Target, a HIRAN domain protein from Geobacter: MIGRRDFFKVLGLAALIPAAPLKPASAGRRIDLLEVHIAGFQYHEGMSAGVFSMLKRGGELCLRREPDNPYDPFAIAMETQAGNKLGYLPRRINGIPAAILDQGVTTRAEIVEIDALAPPWERVLVRVWQEV

Starting nanobody: QVQLVESVGGLVQPGDSLRLSCAASGPTSRGLDIAWFRQVPGKEREFVSHIPYEGGTYYADSVEGRFTISRDSAKRTVYLQMNTLAPEDTAAYYCAAFNPPGYFSGSVEDVDSWGQGTLVTVSS

Predicted structure:
Amino acid sequence: MIGRRDFFKVLGLAALIPAAPLKPASAGRRIDLLEVHIAGFQYHEGMSAGVFSMLKRGGELCLRREPDNPYDPFAIAMETQAGNKLGYLPRRINGIPAAILDQGVTTRAEIVEIDALAPPWERVLVRVWQEV
Amino acid sequence: QVQLVESVGGLVQPGDSLRLSCAASGPTSRGLDIAWFRQVPGKEREFVSHIPYEGGTYYADSVEGRFTISRDSAKRTVYLQMNTLAPEDTAAYYCAAFNPPGYFSGSVEDVDSWGQGTLVTVSS
């Protein structure tokens, strides 16, 4: 019989063990995975002044897997919280993040730099992290 | 499957202009999405200019204001107008196509098809 108390004690159970699963800490431990520019920005909604003007340093972006992408089964779209598609995580490094996302691990992204005068593929720098 | 053929380049003097063309034959997904790269012998290919299929034009800092990229969709041709040429513009010029274009990031690693290249020499 595998109980939480038995687990910790035979391995260390019967301690005053909090209920599992533990609530994730509200202060959240974060593990930074990578820092990259949004690829393909020139092809998506961030090129419009309305959407671009809403992008701010520290703003959170959503990562959305596109496993049915006809060109890249590891594709990960980057979107604003309002659902505006900005581009993709670069293909050359998306394999591990795609696997992490496919396992249901919470993975988040935030804007760390915006350079409106750069070529589109260098306009928005994003940091990707996971919460544990 | 797309094939790209650059026009003949040339030998020019500093300050001269030259126009290159890149003619595309075969299937293109989402229209003509073309970039120009150049290579000085012994160095890596470097980005020059890009015209995405949606529109807009983009340039490397070293050529902005002097070079102009344009597209004639009816002729399936992209042009690079090079003005105020200087000896440092001497290079082999290559046009490049992408599939998929949605990932282009200015890198040679994004290129699906290259033209044969054409030499532009600006006398020093």
């Amino acid at each position: 019989m595998i109980g939480r108390r038995d687990f910790f004690k035979v391995l260390g159970l019967a301690a005053l063990i909090p209920a599992a699963p533990l609530k994730p800490a509200s202060a959240g431990r974060r593990i930074d995975l990578l820092e990259v520019h949004i690829a393909g920005f020139q092809y998506h909604e961030g090129m419009s002044a309305g959407v671009f003007s809403m992008l701010k340093r520290g703003g959170e972006l959503c990562l959305r897997r596109e496993p049915d992408n006809p060109y890249d089964p590891f594709a990960i779209a980057m979107e604003t919280q309002a659902g505006n598609k900005l581009g993709y995580l670069p293909r050359r490094i998306n394999g591990i993040p795609a696997a992490i996302l496919d396992q249901g691990v919470t993975t988040r992204a935030e804007i760390v730099e915006i350079d409106a005068l750069a070529p589109p593929w260098e306009r928005v720098l994003v940091r990707v992290w996971q919460e544990v | 499957q797309v094939q790209l053929v650059e026009s003949v380049g040339g030998l020019v003097q500093p300050g001269d202009s030259l126009r290159l063309s890149c003619a595309a034959s075969g299937p293109t997904s989402r229209g003509l999405d073309i970039a120009w790269f150049r290579q000085v012998p012994g160095k890596e290919r470097e980005f020059v200019s890009h015209i995405p299929y949606e529109g807009g034009t983009y340039y490397a800092d070293s050529v902005e204001g002097r070079f102009t990229i344009s597209r004639d969709s009816a002729k399936r041709t992209v042009y690079l107008q090079m003005n105020t040429l200087a000896p440092e513009d001497t290079a082999a010029y290559y046009c490049a196509a992408f599939n998929p274009p949605g990932y282009f990031s200015g890198s040679v690693e994004d290129v699906d098809s290259w033209g044969q290249g054409t030499l532009v020499t600006v006398s020093s």

The target site is rich in aromatic residues: Y43, Y71, Y88 and W121. Around them lie polar Q42, H44 and N94, charged D72, R91 and R92, and the loop backbone at G40. Both chains are numbered sequentially, without an antibody numbering scheme. All structures and binding effects here are computed, not measured.

## Round 1: CDR2

E54→N + Y58→R is predicted to diminish binding sharply, and the starting design remains the running best. Binder E54 originally rests against target Y43, and binder Y58 against target M47, P120 and W121. The variant has no reliable placement. Arginine may suit that nonpolar patch poorly, but either mutation could be responsible.

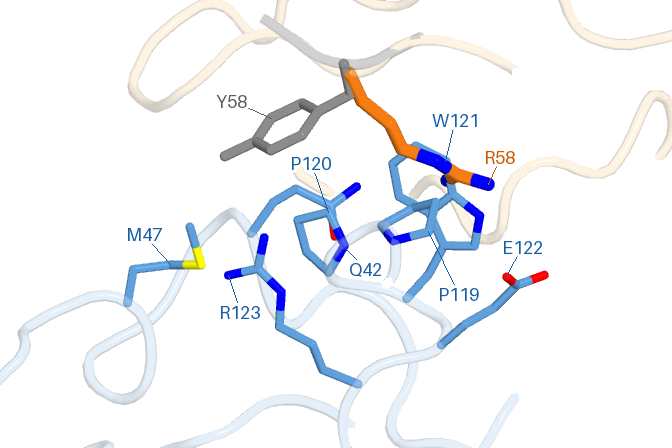
Y58→R overlaid on the earlier pose near target M47, P120 and W121, with the old side chain gray, the new one orange and target residues blue. Only one of the repeated predictions is pictured each time, with dashes for its possible hydrogen bonds; some don't hold up in repeat predictions, and the text doesn't count them.

## Round 2: CDR3

S105→F leaves predicted binding about the same and is not kept. The serine grazes target R92 and W121, whereas phenylalanine packs against W121. The pose shifts: binder R30, P100 and Y103 gain contacts, while binder D33 loses its hydrogen bond and packing with target Y43, and binder H50 leaves target Q42. Gains and losses plausibly cancel.

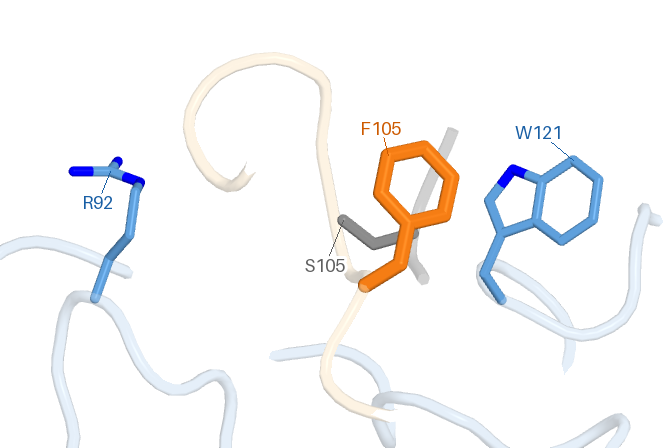
S105→F beside target R92 and W121.

## Round 3: CDR3

With G102→D + D112→Q, the modelled interface improves, and both mutations enter the running best. Binder G102 only skims the site, while aspartate supplies a side chain that rests on target Y88. Binder position 112 makes no lasting contact in either form. The contacts point to D102, although the pair is not separated.

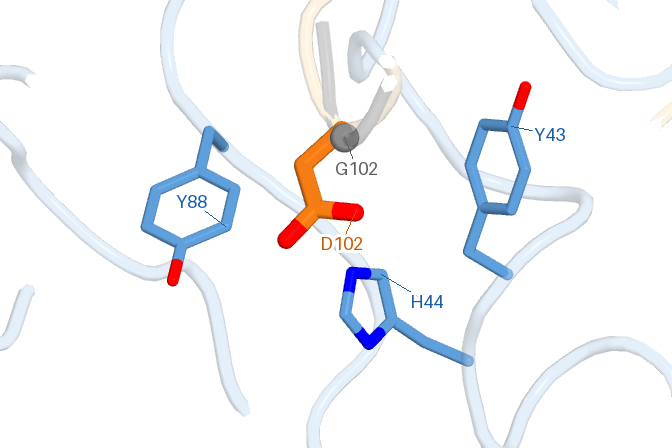
G102→D with target Y43, H44 and Y88.

## Round 4: CDR3

D102→N + F104→M is expected to hurt badly and is dropped. Beforehand, binder D102 meets target Y88, while binder F104 lies against target W121 and shares a backbone hydrogen bond with target G40. No dependable pose emerges afterward, so blaming the lost charge or the lost ring remains a guess.

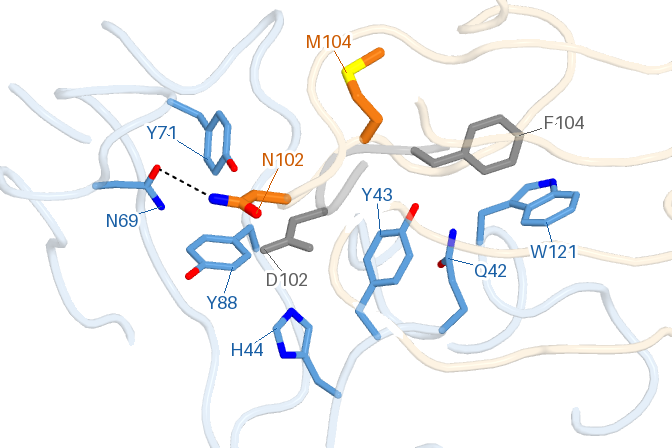
D102→N + F104→M among target Y43, H44, Y88 and W121.

## Round 5: CDR1 and CDR3

G31→I + P100→F is predicted to boost binding, and the pair carries forward. Binder P100 contacts target Y71; phenylalanine keeps that contact and also reaches target Y88. Binder D102 gains packing against target Y43. A ring bridging neighboring tyrosines is the likely benefit, since binder position 31 has no persistent contact before or after, but neither mutation is tested alone.

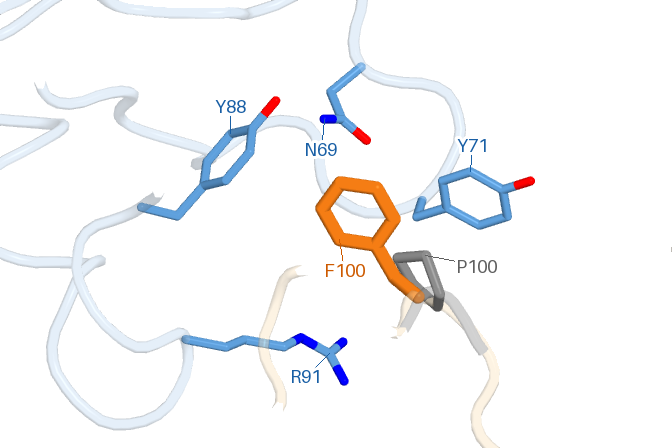
P100→F with target N69, Y71, Y88 and R91.

## Round 6: CDR3

After F104→W + S105→M, the modelled interface deteriorates severely, so the running best stands. Tryptophan preserves the phenylalanine's backbone bond to target G40 and its packing against target W121. Methionine extends to target H37, A39 and P90, where serine only brushed R92 and W121. The combined bulk may strain the loop despite the added contact.

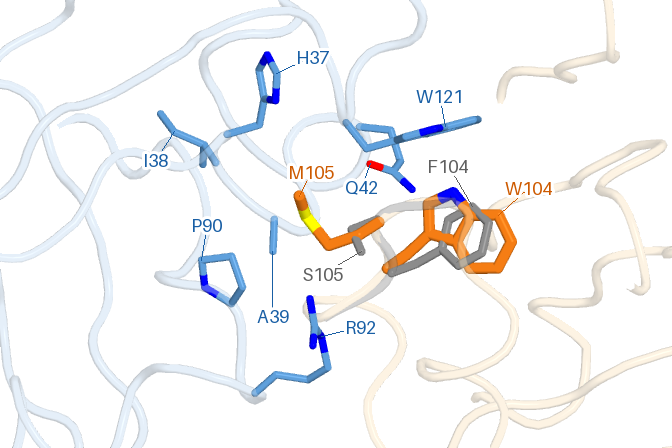
F104→W + S105→M near target H37, A39, P90 and W121.

## Round 7: CDR2

H50→Y + P52→L is expected to hurt greatly and is set aside. Binder H50 hydrogen-bonds to target Y43, whereas tyrosine bonds to target Q42 and leans on W121. Leucine keeps the proline's contacts with target Q42 and Y43. The switched bond or the loss of proline's rigidity could matter, but the contacts do not settle it.

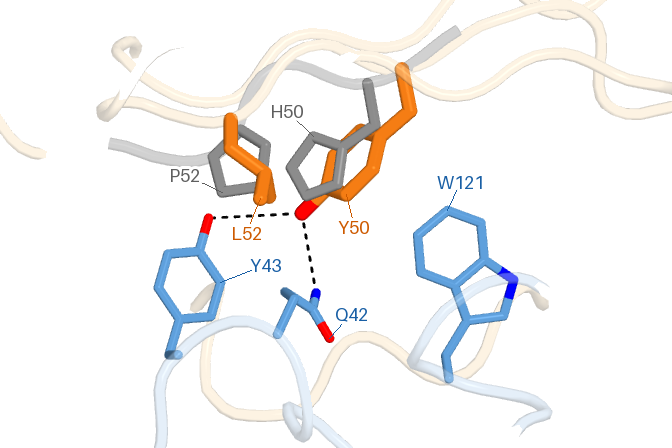
H50→Y + P52→L with target Q42, Y43 and W121.

## Round 8: CDR2 and CDR3

Y58→I + Y103→L is predicted to diminish binding steeply and is discarded. In the running best, binder Y58 covers target P120 and W121. Binder Y103 hydrogen-bonds to target D72 and N94 while nestling against D72, Y88 and R91. The variant cannot be placed with confidence, perhaps because aliphatic side chains offer neither a flat ring nor a hydroxyl.

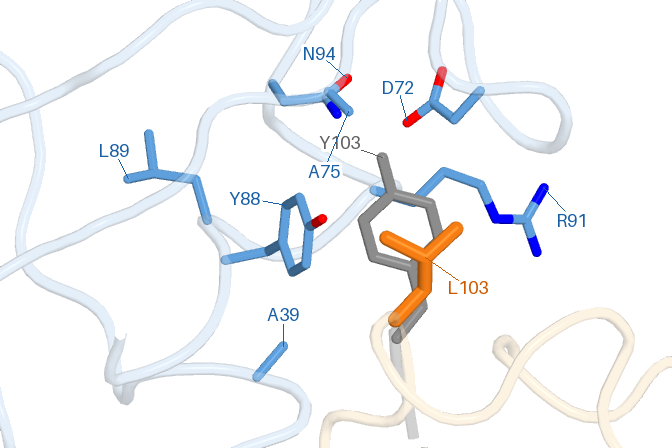
Y103→L among target D72, Y88, R91 and N94.

## Round 9: CDR2 and CDR3

Y58→R + Y103→V is expected to hurt heavily, leaving the running best unchanged. The same tyrosines are removed, one facing target P120 and W121, the other target D72 and N94, and the pose is again uncertain. Valine's side chain cannot hydrogen-bond, but its effect is entangled with the arginine's.

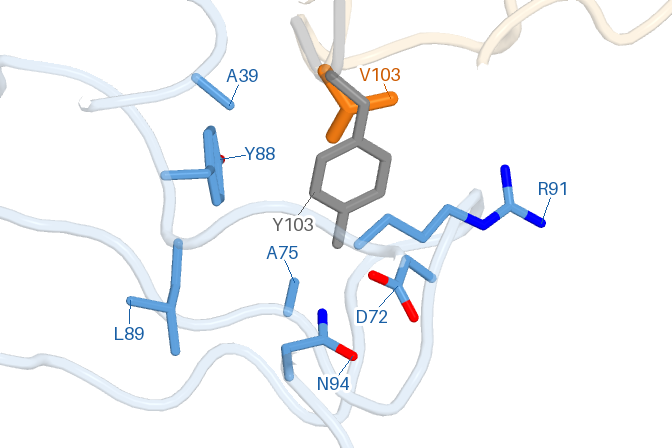
Y103→V among target D72, Y88, R91 and N94.

## Round 10: CDR2 and CDR3

Y53→F + G106→Y greatly diminishes predicted binding and is not kept. Binder Y53 has only glancing contact with target Y43, as does binder G106 with target W121. The variant yields no trustworthy pose. The loop may need glycine's small size or flexibility, though the old contacts explain little.

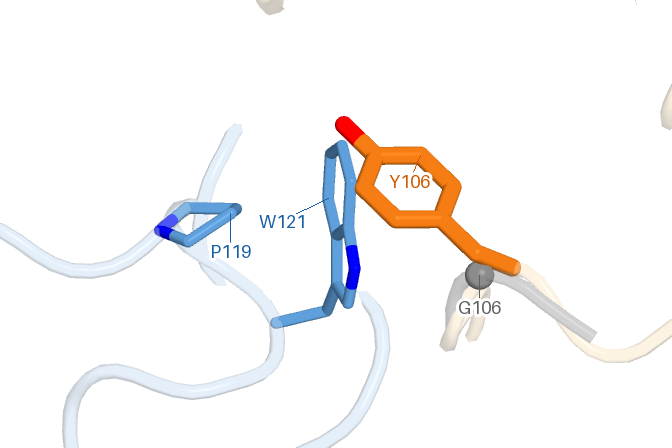
G106→Y overlaid on the earlier pose near target P119 and W121.

## Round 11: CDR3

With N99→L, the modelled interface deteriorates sharply, and asparagine stays. Leucine turns a faint contact with target Y71 into fuller packing, so the contacts do not explain the result. The polar amide may help shape CDR3.

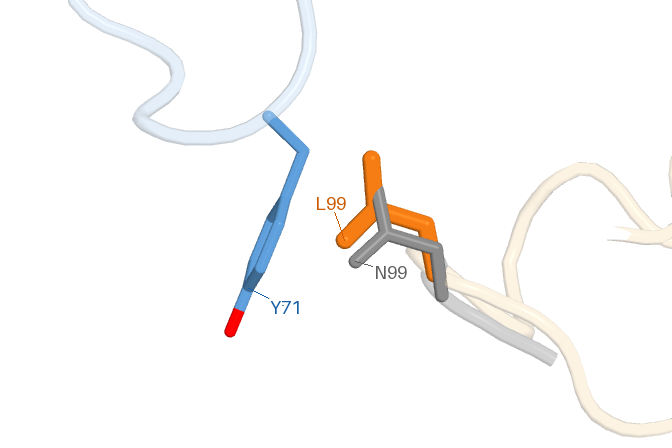
N99→L beside target Y71.

## Round 12: CDR2

Y53→S is expected to help and joins the running best. Tyrosine and serine both merely graze target Y43, so no new contact accounts for the gain. A small polar residue may be easier to accommodate at this edge of the interface.

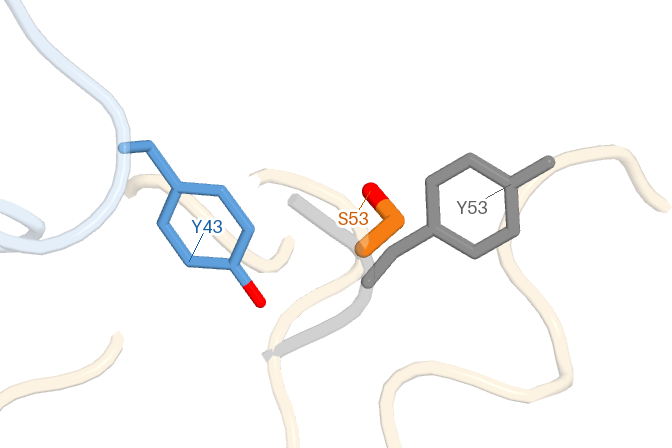
Y53→S beside target Y43.

## Round 13: CDR3

Y103→V alone is predicted to diminish binding severely and is dropped. Valine still touches target Y88 but loses the hydrogen bonds to target D72 and N94 and the packing against D72 and R91. Binder F100 picks up target D72, yet binder D102 loses its bonds to target G40 and H44 and its contact with Y43. The tyrosine appears to hold its neighbor in position too.

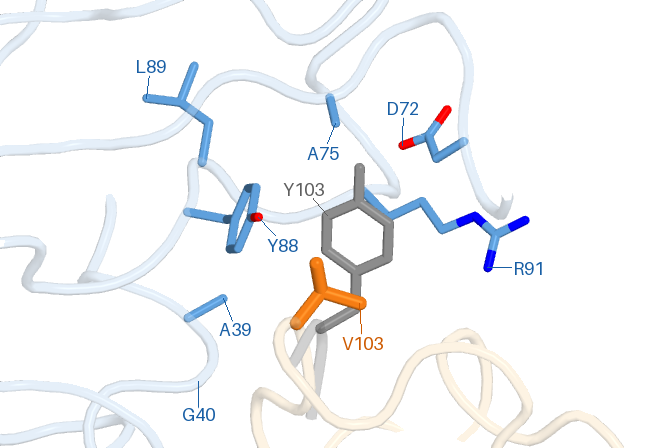
Y103→V with target G40, D72, Y88 and R91.

## Round 14: CDR2 and CDR3

Y58→L + G106→W is expected to hurt badly, and neither mutation carries forward. Leucine replaces the ring lying on target P120 and W121, while tryptophan adds bulk where glycine just reaches W121. With no credible pose, lost packing and crowding both remain possible causes.

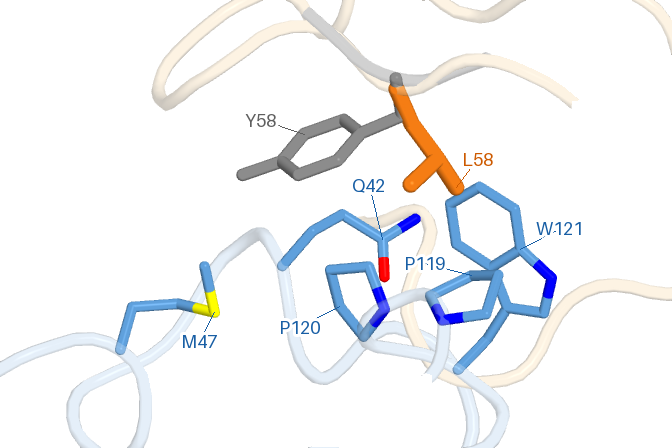
Y58→L overlaid on the earlier pose near target M47, P120 and W121.

## Round 15: CDR1 and CDR3

Under R30→L + S105→L, the modelled interface deteriorates greatly, and the running best holds. Binder position 30 loses a marginal contact with target Y43. Binder L105 presses on target A39 and P90, where serine skimmed A39 and W121. This echoes methionine in round 6: filling the space by P90 may be unfavorable, whereas the tolerated phenylalanine faced W121. Partner mutations cloud both comparisons.

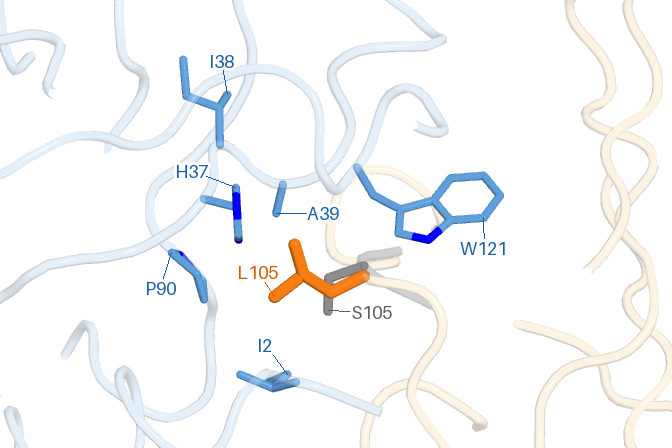
S105→L near target A39, P90 and W121.

## Round 16: CDR3

Y103→N sharply diminishes predicted binding and is discarded. Asparagine trades the bonds to target D72 and N94 for bonds to the backbone of L89 and R91, and sits against P90 and R91. Binder N99, F100 and D102 find new contacts, but D102 again loses its bonds to target G40 and H44 and its packing against Y43. Polarity alone seems unable to replace tyrosine's reach and ring.

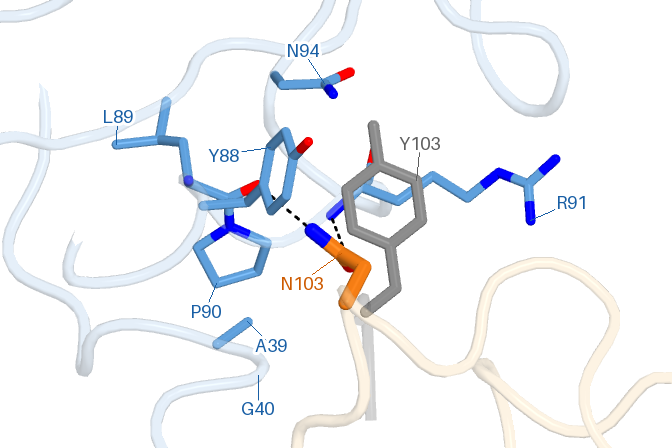
Y103→N with target L89, P90, R91 and N94.

## The overall best

The best design, from round 12, carries G31→I + Y53→S + P100→F + G102→D + D112→Q. Its interface is confidently modelled, and its predicted binding is far better than the start's.

Final nanobody: QVQLVESVGGLVQPGDSLRLSCAASGPTSRILDIAWFRQVPGKEREFVSHIPSEGGTYYADSVEGRFTISRDSAKRTVYLQMNTLAPEDTAAYYCAAFNFPDYFSGSVEDVQSWGQGTLVTVSS

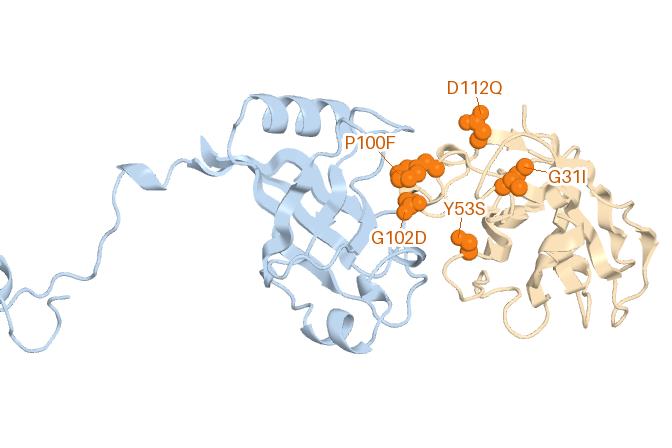
The whole final complex, target pale blue and binder pale orange, with side chains that differ from the start as orange spheres.

## What this target wants

The predictions favor an aromatic CDR3 supported by hydrogen bonds. Tyrosine at binder position 103 has the clearest support, linking target D72 and N94 while lying against Y88 and R91. Binder F100 spans target N69, Y71 and Y88, and binder D102 bonds to target H44. The backbones of binder D102 and F104 both engage target G40.

Around that core, the rings of binder F47, H50, Y58 and F104 gather on target W121. Binder D33 hydrogen-bonds to target Y43, which binder P52, E54 and P101 also contact, and acidic binder E109 forms a salt bridge with target R92.

On the binder, the predictions also favor a small serine at 53, and argue against leucine at 99 and valine or asparagine at 103. More tentatively, because the evidence comes from paired mutations, they discourage replacing H50, P52, Y58 or F104, enlarging G106, or placing leucine or methionine at 105.